# Substitutions in a minibinder against a Shewanella glycoside hydrolase domain

A tyrosine on one of the target's helices meets both a loop and a strand of the starting binder, in a site that mixes nonpolar patches with acidic side chains. The target is a glycoside hydrolase domain-containing protein from Shewanella, and the binder has 64 residues. All structures and outcomes here are model predictions, untested by experiment.

Target sequence: MEDFNLRAQTEVATRHAKGFVSSAVVNPILADQYQTEDYSFCLREIGISSKDSKEPQHFLTNLEAYSIMLAADEGGSGLSLMPLYKIPQTKPIKATSIADEANANGKIIVAELNHVGLPLGITVWIDIESINALSAQPDDKSFTAEQTKQYLKALCDYVLDAGYSVGYYYGNTSGCSCPSEAPTSGNNVLQSISCANGLGESQFHSISIGENNDSCKIRWAYYQ

Starting binder: MTEKEELNRRARELAKKLGIKPSDIEDIDFDARTIPDFREKKKYVVVYLKRKKTGRYIPFFLEI

Structure prediction before any mutation:
């Protein structure tokens, strides 16, 4: 029996493409529905599930990636895919461990990209709200703006050094509390354009590849 | 001996779990190839289910 020789590839994202972000599993029925509504891509959260989490965690799996990206002429939806990573909200860390903690998250990102089968060069979206949460810890444990900037830089450098691209995801415009003078040059920004999704599900948000994005820098995965 | 019949049964059960009514199933077909899972070291058969409502196939995956 011959294996399906599917290898995800990257390509430059289509300018003005309509996509959606999901915190829930995108099954084949849902993927087909979005495709018929002219959605071109999906942003899916990657990470490692914790048995101790009080909230359900529905991180992208290899099987789900097949469901999303299988080409339409192969009987699938043909949506393109990019990963979204949210920093886990763990106990506050000391300033002397910023680089180590950022690198630990970078290792998780790279490991999960490989486990899902997402290719080198893909754009990894960092959820900025989860980064900004480092500055909103209780008591004296909050990062300063400079420490948050150092953390974000270290995380992005790790992912870039591993052979991927990086962008900043903002879930809504009120969540654009970036680190003071966060470097926006050389990083693409993706924002939720609606809290109401295109199919009435509260876990999904519409997003769009912006007019001013550098399309040469945003790369999504697809199956050929 | 009845591998296709068993796969068909499993595909219908999976479709039911995903909310597809049996009356909405127009056709079930299978790919001769398998898809590996990179993390779980598992393999899957790709099942194509055609829905009457849409006239389109959607893919399912059955562990083998």
């Amino acid at each position: 029996m011959e294996d399906f020789n599917l290898r995800a590839q990257t390509e430059v994202a289509t300018r003005h493409a309509k996509g959606f972000v999901s915190s829930a599993v995108v099954n084949p029925i849902l993927a087909d529905q979005y495709q018929t509504e002219d959605y071109s891509f999906c942003l899916r959260e990657i990470g490692i599930s914790s048995k101790d989490s009080k909230e359900p965690q529905h991180f992208l799996t290899n099987l789900e990636a097949y469901s999303i990206m299988l080409a339409a002429d192969e009987g699938g939806s043909g949506l393109s895919l990019m990963p979204l990573y949210k920093i886990p909200q763990t106990k506050p860390i000391k300033a002397t461990s910023i680089a180590d903690e950022a690198n630990a998250n970078g290792k998780i990102i790279v490991a999960e990209l490989n486990h899902v089968g997402l290719p080198l060069g893909i754009t990894v979206w960092i959820d900025i709200e989860s980064i900004n949460a480092l500055s909103a810890q209780p008591d004296d444990k909050s990062f300063t703006a400079e420490q948050t900037k150092q953390y974000l830089k270290a995380l992005c450098d790790y992912v870039l050094d591993a052979g991927y691209s990086v962008g900043y995801y903002y879930g809504n415009t009120s969540g654009c509390s970036c680190p003071s003078e966060a470097p926006t040059s050389g990083n693409n920004v993706l924002q939720s354009i609606s809290c109401a999704n295109g199919l009435g599900e509260s876990q999904f948000h519409s997003i769009s590849i912006g007019e001013n994005n550098d399309s040469c820098k945003i790369r999504w995965a697809y199956y050929q | 001996m009845t591998e296709k019949e068993e796969l068909n049964r499993r595909a219908r059960e999976l479709a039911k779990k995903l909310g597809i009514k049996p009356s909405d199933i127009e056709d079930i077909d299978f790919d001769a190839r398998t898809i590996p899972d990179f993390r779980e070291k598992k393999k899957y058969v790709v099942v194509y289910l055609k829905r009457k409502k849409t006239g389109r196939y959607i893919p399912f995956f059955l562990e083998i």

Each step makes substitutions in the running best, initially the starting binder, and is compared with it.

## Step 1: P36L, R39N, K43H, I58R

Introducing P36L, R39N, K43H and I58R is predicted to lower affinity sharply. In the starting binder, the backbone of Pro36 hydrogen-bonds to target Tyr66, Arg39 and Lys43 form salt bridges with target Glu112 and Asp3, and Ile58 rests against target Asp32. The variant cannot be placed reliably on the target and is dropped. Losing the charge pairs may matter, but no substitution can be singled out.

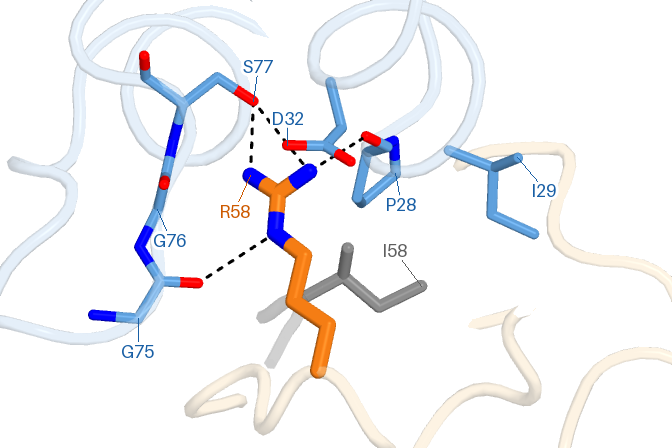
I58R near target Pro28, Ile29 and Asp32, with the old side chain gray, the new one orange and target residues blue. Here and below, any dashes link polar atoms that lie close in one sampled model; the text counts only contacts that most of the models share.

## Step 2: Y48E

For the Y48E variant, predicted affinity falls far below the running best. Binder Tyr48, on the second strand, only grazes target Leu70 and Glu74, yet its replacement leaves the binding mode uncertain. A carboxylate may be repelled by Glu74, or the ring may support the binder's own sheet. Tyr48 stays.

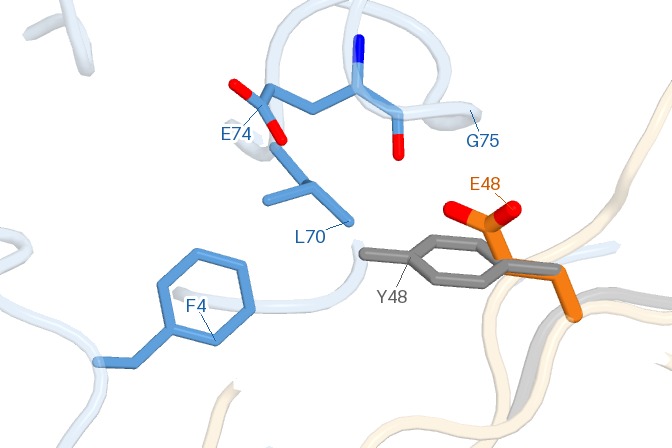
Y48E, overlaid on the earlier pose, near target Leu70 and Glu74.

## Step 3: R33G, K43Y, P59D, F61L

In the variant with R33G, K43Y, P59D and F61L, the binder's modelled hold is much weaker. In the running best, loop residues Arg33 and Lys43 engage target Phe4 and Asp3. On the third strand, Pro59 touches target Leu70, and Phe61 covers target Leu63, Tyr66 and Ser67. A charge and a smaller side chain plausibly suit this largely nonpolar patch poorly, but no dependable pose emerges to check that. The set is discarded.

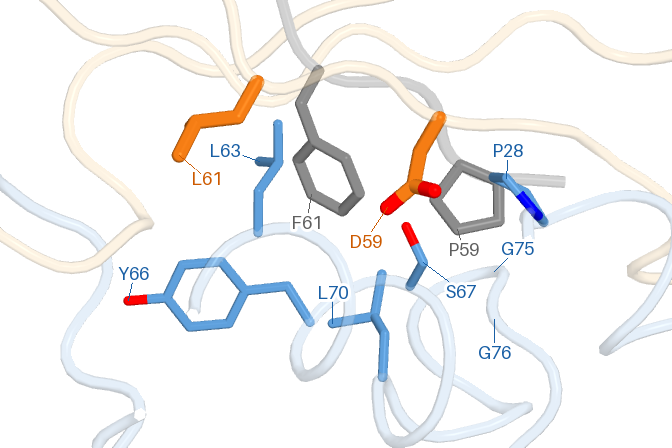
F61L and P59D, overlaid on the earlier pose, near target Leu63, Tyr66, Ser67 and Leu70.

## Step 4: R33A

The binder with R33A is a much weaker predicted hit than the running best. Binder Arg33 lies against the ring of target Phe4, which alanine is probably too short to reach, and the variant finds no convincing placement. The lost positive charge could also matter beside the target's acidic N-terminus. Arg33 is retained.

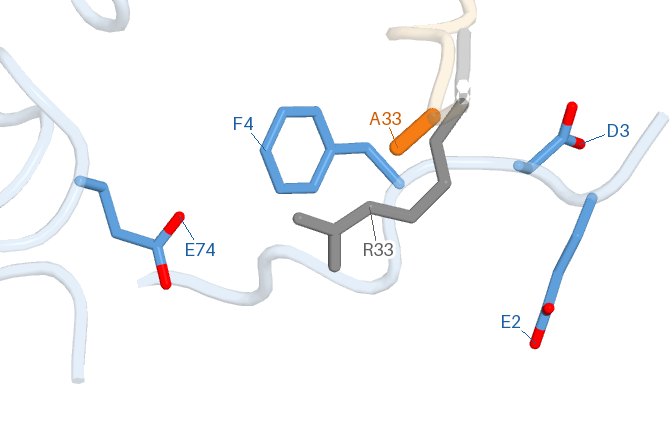
R33A, overlaid on the earlier pose, near target Glu2, Asp3 and Phe4.

## Step 5: L18E

The L18E variant shows far poorer predicted binding. Binder Leu18, in the first helix, sits against target Asn27, next to the nonpolar Pro28 and Ile29. With glutamate the pose is unresolved, perhaps because a charge is costly to bury there. Leu18 stays.

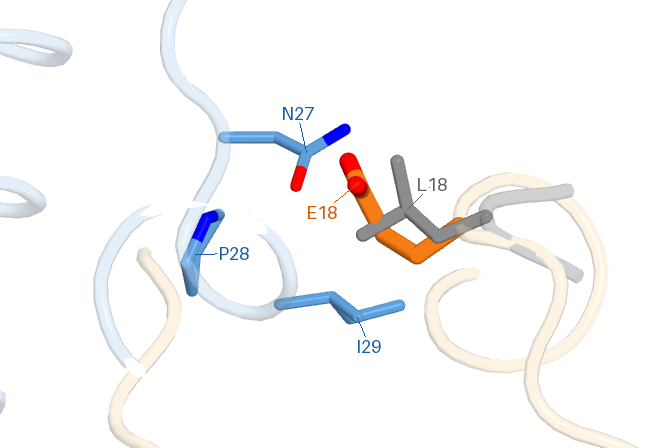
L18E, overlaid on the earlier pose, near target Asn27, Pro28 and Ile29.

## Step 6: N8E, I20L, D27E, I35F

Introducing N8E, I20L, D27E and I35F is predicted to raise affinity greatly. Binder positions 8 and 27 make no lasting target contact before or after, and Leu20 meets target Ile29 as Ile20 did. In the loop, Ile35 touches target Leu6 and Tyr66, whereas Phe35 touches only Tyr66, an aromatic partner for its ring.

Elsewhere, binder Arg51 gains a salt bridge to target Asp32, and Thr54 moves against that aspartate and hydrogen-bonds to it. Binder Arg39 loses its packing with target His115, as does Phe61 with target Ser67. Better engagement of Asp32 may explain the gain, though no single substitution can be credited. This variant becomes the running best.

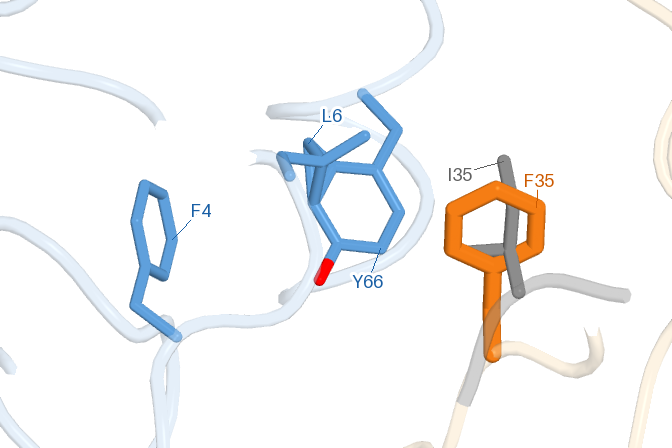
I35F near target Phe4, Leu6 and Tyr66.

## Step 7: E27G, D37S, R39K, Y57N

For the variant with E27G, D37S, R39K and Y57N, predicted affinity falls steeply. Binder position 27 remains out of steady contact, and position 37 still only brushes target Asn62. Lys39 leans on target His115 but lacks arginine's salt bridge to Glu112. Asn57 hydrogen-bonds to target Asp73, giving up tyrosine's contact with Glu74 and its backbone hydrogen bond with Ala72.

Binder Phe61 gains target Leu70, but Thr54 lets go of target Asp32, and Arg56 loses its bond to that residue's backbone. The losses apparently outweigh the gains, and the set is dropped.

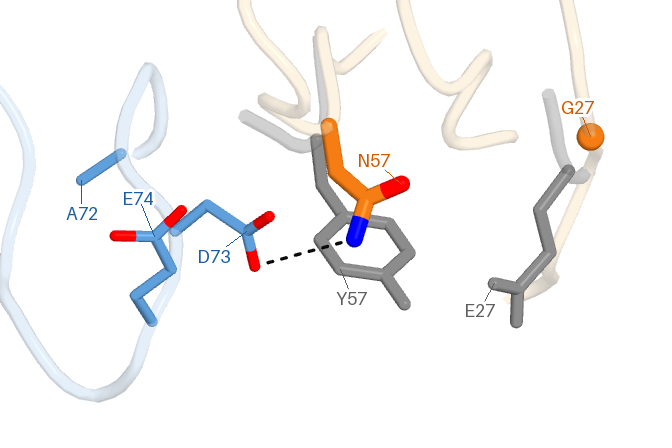
Y57N and E27G, with target Ala72, Asp73 and Glu74.

## Step 8: L18E, F35E, R39Y, P59N

With L18E, F35E, R39Y and P59N, the computed hold on the target is much weaker. In the running best, Leu18 touches target Asn27 and Ile29, Phe35 meets Tyr66, Arg39 pairs with Glu112, and Pro59 nestles among Pro28, Ser67, Leu70 and Ala71. The variant, which has no trustworthy pose, trades nonpolar side chains for polar ones and removes a charge partner. L18E is already damaging alone in the starting binder, so the others' share is unknown. None is kept.

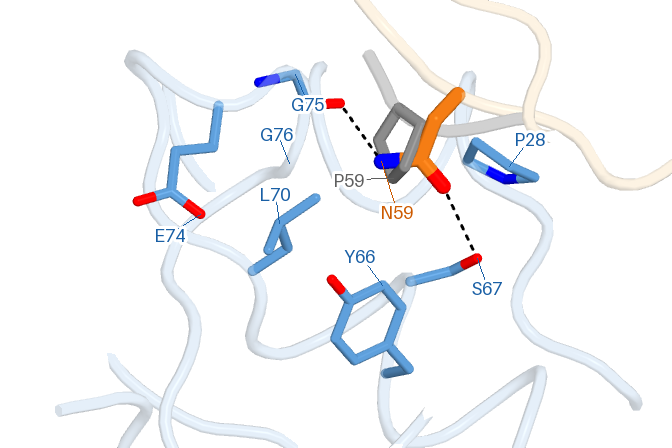
P59N near target Pro28, Ser67 and Leu70.

## Step 9: P36N, Y44I, T54Y, P59L

The binder with P36N, Y44I, T54Y and P59L is a far weaker predicted hit. Beforehand, Pro36 touches target Asn5, Tyr44 lies against Leu63, Thr54 bonds to Asp32, and Pro59 sits between Pro28 and Leu70. Afterwards the complex cannot be modelled with confidence. Removing both prolines may loosen the backbone, and tyrosine may be too long to copy threonine's hydrogen bond. The running best is unchanged.

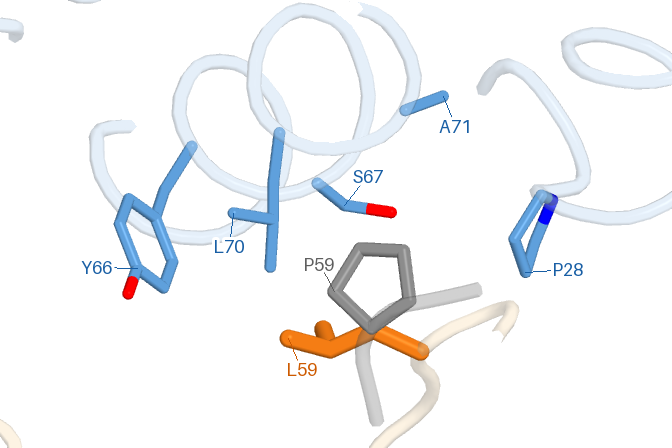
P59L near target Pro28, Ser67, Leu70 and Ala71.

## Step 10: P59I

The P59I variant shows much poorer predicted binding. Binder Ile59 keeps target Leu70 and reaches Gly76, but loses proline's contacts with Pro28, Ser67 and Ala71. The bonds from binder Thr54 to target Asp32 and from Arg56 to its backbone also vanish.

Binder Leu18 gains a backbone hydrogen bond to target Asn27, while Phe35 and Arg39 pick up target Leu63 and His115, without making up the difference. Since isoleucine is also nonpolar, proline's compact ring seems to be what fits. Pro59 stays.

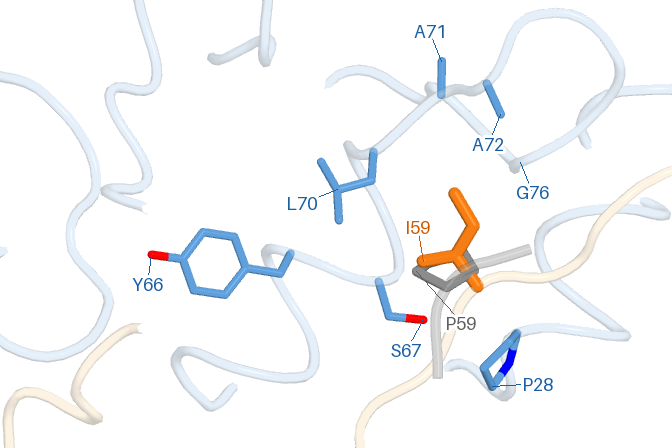
P59I near target Pro28, Ser67, Leu70, Ala71 and Gly76.

## Step 11: L18I, G19Y, F35Y, F61W

Introducing L18I, G19Y, F35Y and F61W is expected to lower affinity by a wide margin. Binder Leu18 and, faintly, Gly19 meet target Ile29, while Phe35 and Phe61 both contact target Tyr66. The variant adds bulk at both patches and yields no reliable arrangement. Crowding is possible, as is strain from replacing a loop glycine. The set is not carried forward.

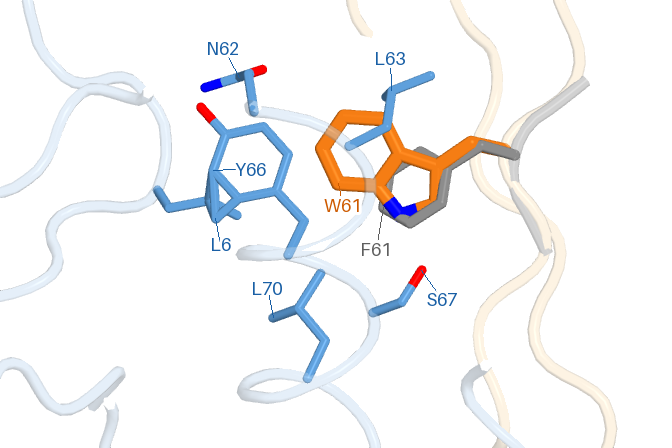
F61W, overlaid on the earlier pose, near target Leu63, Tyr66 and Leu70.

## Step 12: R56F

For the R56F variant, predicted affinity falls well below the running best. Binder Arg56, on the third strand, forms a salt bridge with target Asp32 and hydrogen-bonds to its backbone and to Gln35 and Thr36. A phenyl ring offers neither charge nor hydrogen-bond donors, which likely explains why no clear pose remains. Arg56 is kept.

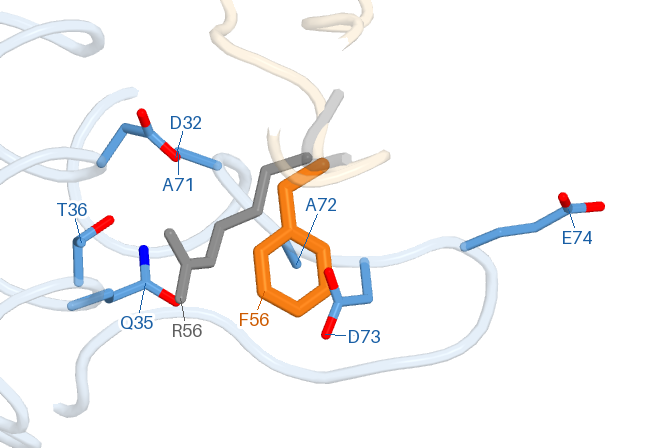
R56F, overlaid on the earlier pose, near target Asp32, Gln35 and Thr36.

## Step 13: Y57L

In the Y57L variant, the modelled hold is weaker. Binder Leu57 still touches target Glu74, but the backbone hydrogen bond with Ala72 disappears. So do Thr54's contacts with target Asp32 and Arg56's bond to its backbone, as in the variant containing Y57N. The tyrosine may help position this stretch of the binder, and it stays.

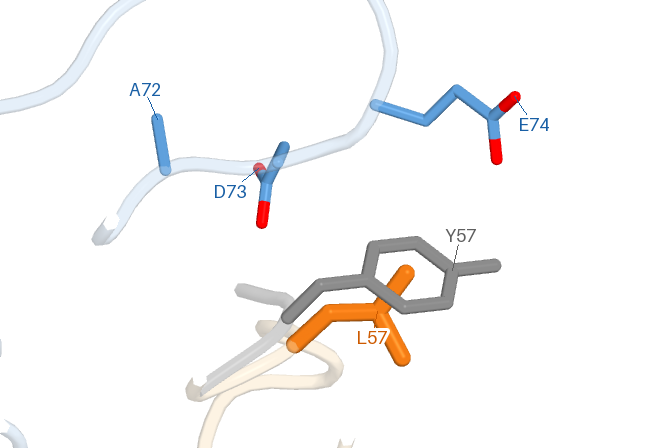
Y57L near target Ala72, Asp73 and Glu74.

## Step 14: F30Q

The binder with F30Q is a stronger predicted hit than the running best. Neither side chain at this first-strand position makes steady contact with the target. In the following loop, however, Pro36 and Phe38 regain backbone hydrogen bonds to target Tyr66 and Asn62, and Arg39 again lies against His115. The effect appears indirect, perhaps through how the loop settles. This variant becomes the running best.

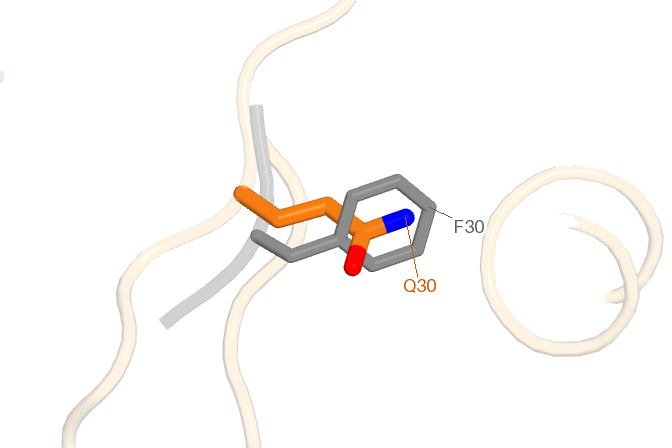
F30Q, with no target residue close enough to be drawn.

## Step 15: L20S, F38W, V46I, R56F

The variant with L20S, F38W, V46I and R56F shows far poorer predicted binding. In the running best, Leu20 touches target Ile29, Phe38 sits among Arg7, Asn62, His115 and Gly117, and Arg56 pairs with Asp32. Binder Val46 makes no steady target contact. No credible pose is found. R56F could suffice, given step 12, so the others cannot be judged separately. The set is dropped.

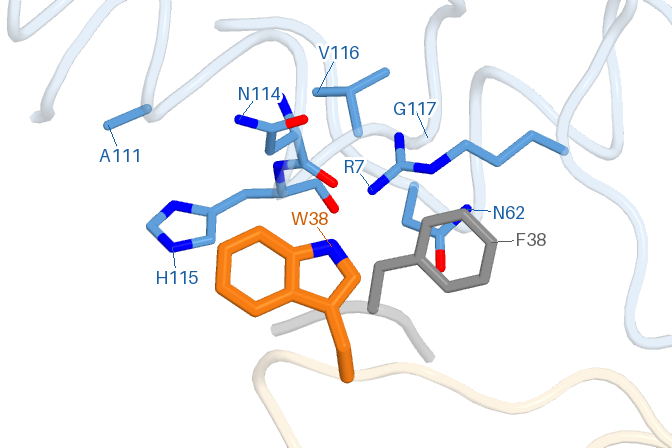
F38W, overlaid on the earlier pose, near target Arg7, Asn62, His115 and Gly117.

## The resulting design

The best design overall comes from step 14 and carries N8E, I20L, D27E, F30Q and I35F. Its interface is modelled with confidence, and its predicted binding is far better than the starting binder's.

Final binder: MTEKEELERRARELAKKLGLKPSDIEEIDQDARTFPDFREKKKYVVVYLKRKKTGRYIPFFLEI

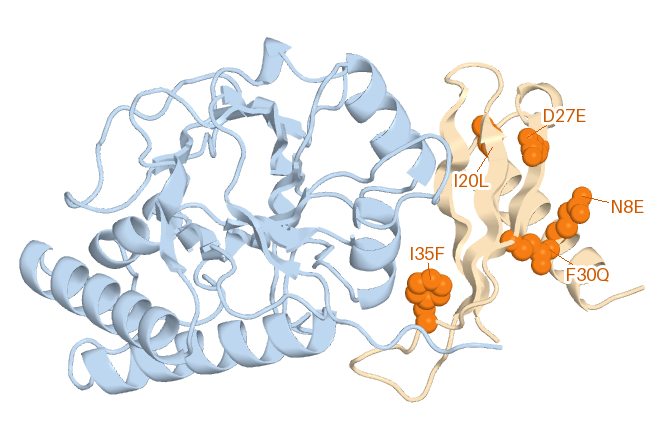
The final complex, with the target pale blue, the binder pale orange and side chains that differ from the start as orange spheres.

## What the target wants

The predictions favor surrounding target Asp32 with positive charges and hydrogen-bond donors, here binder Arg51, Thr54 and Arg56, with Tyr57 alongside at target Glu74. They also favor nonpolar cover for the target's helices: Leu18 and Leu20 at Ile29, compact Pro59 at Pro28 and Ser67, and the rings of Phe35, Tyr44 and Phe61 over Leu63 and Tyr66. The best model seats binder Phe38 by target His115 and Arg39 at Glu112, although these positions are never varied alone.

The predictions disfavor glutamate at binder positions 18 and 48, alanine at 33, phenylalanine at 56, leucine at 57 and isoleucine at 59. Positions off the interface deserve attention too, since glutamine is favored over phenylalanine at binder position 30.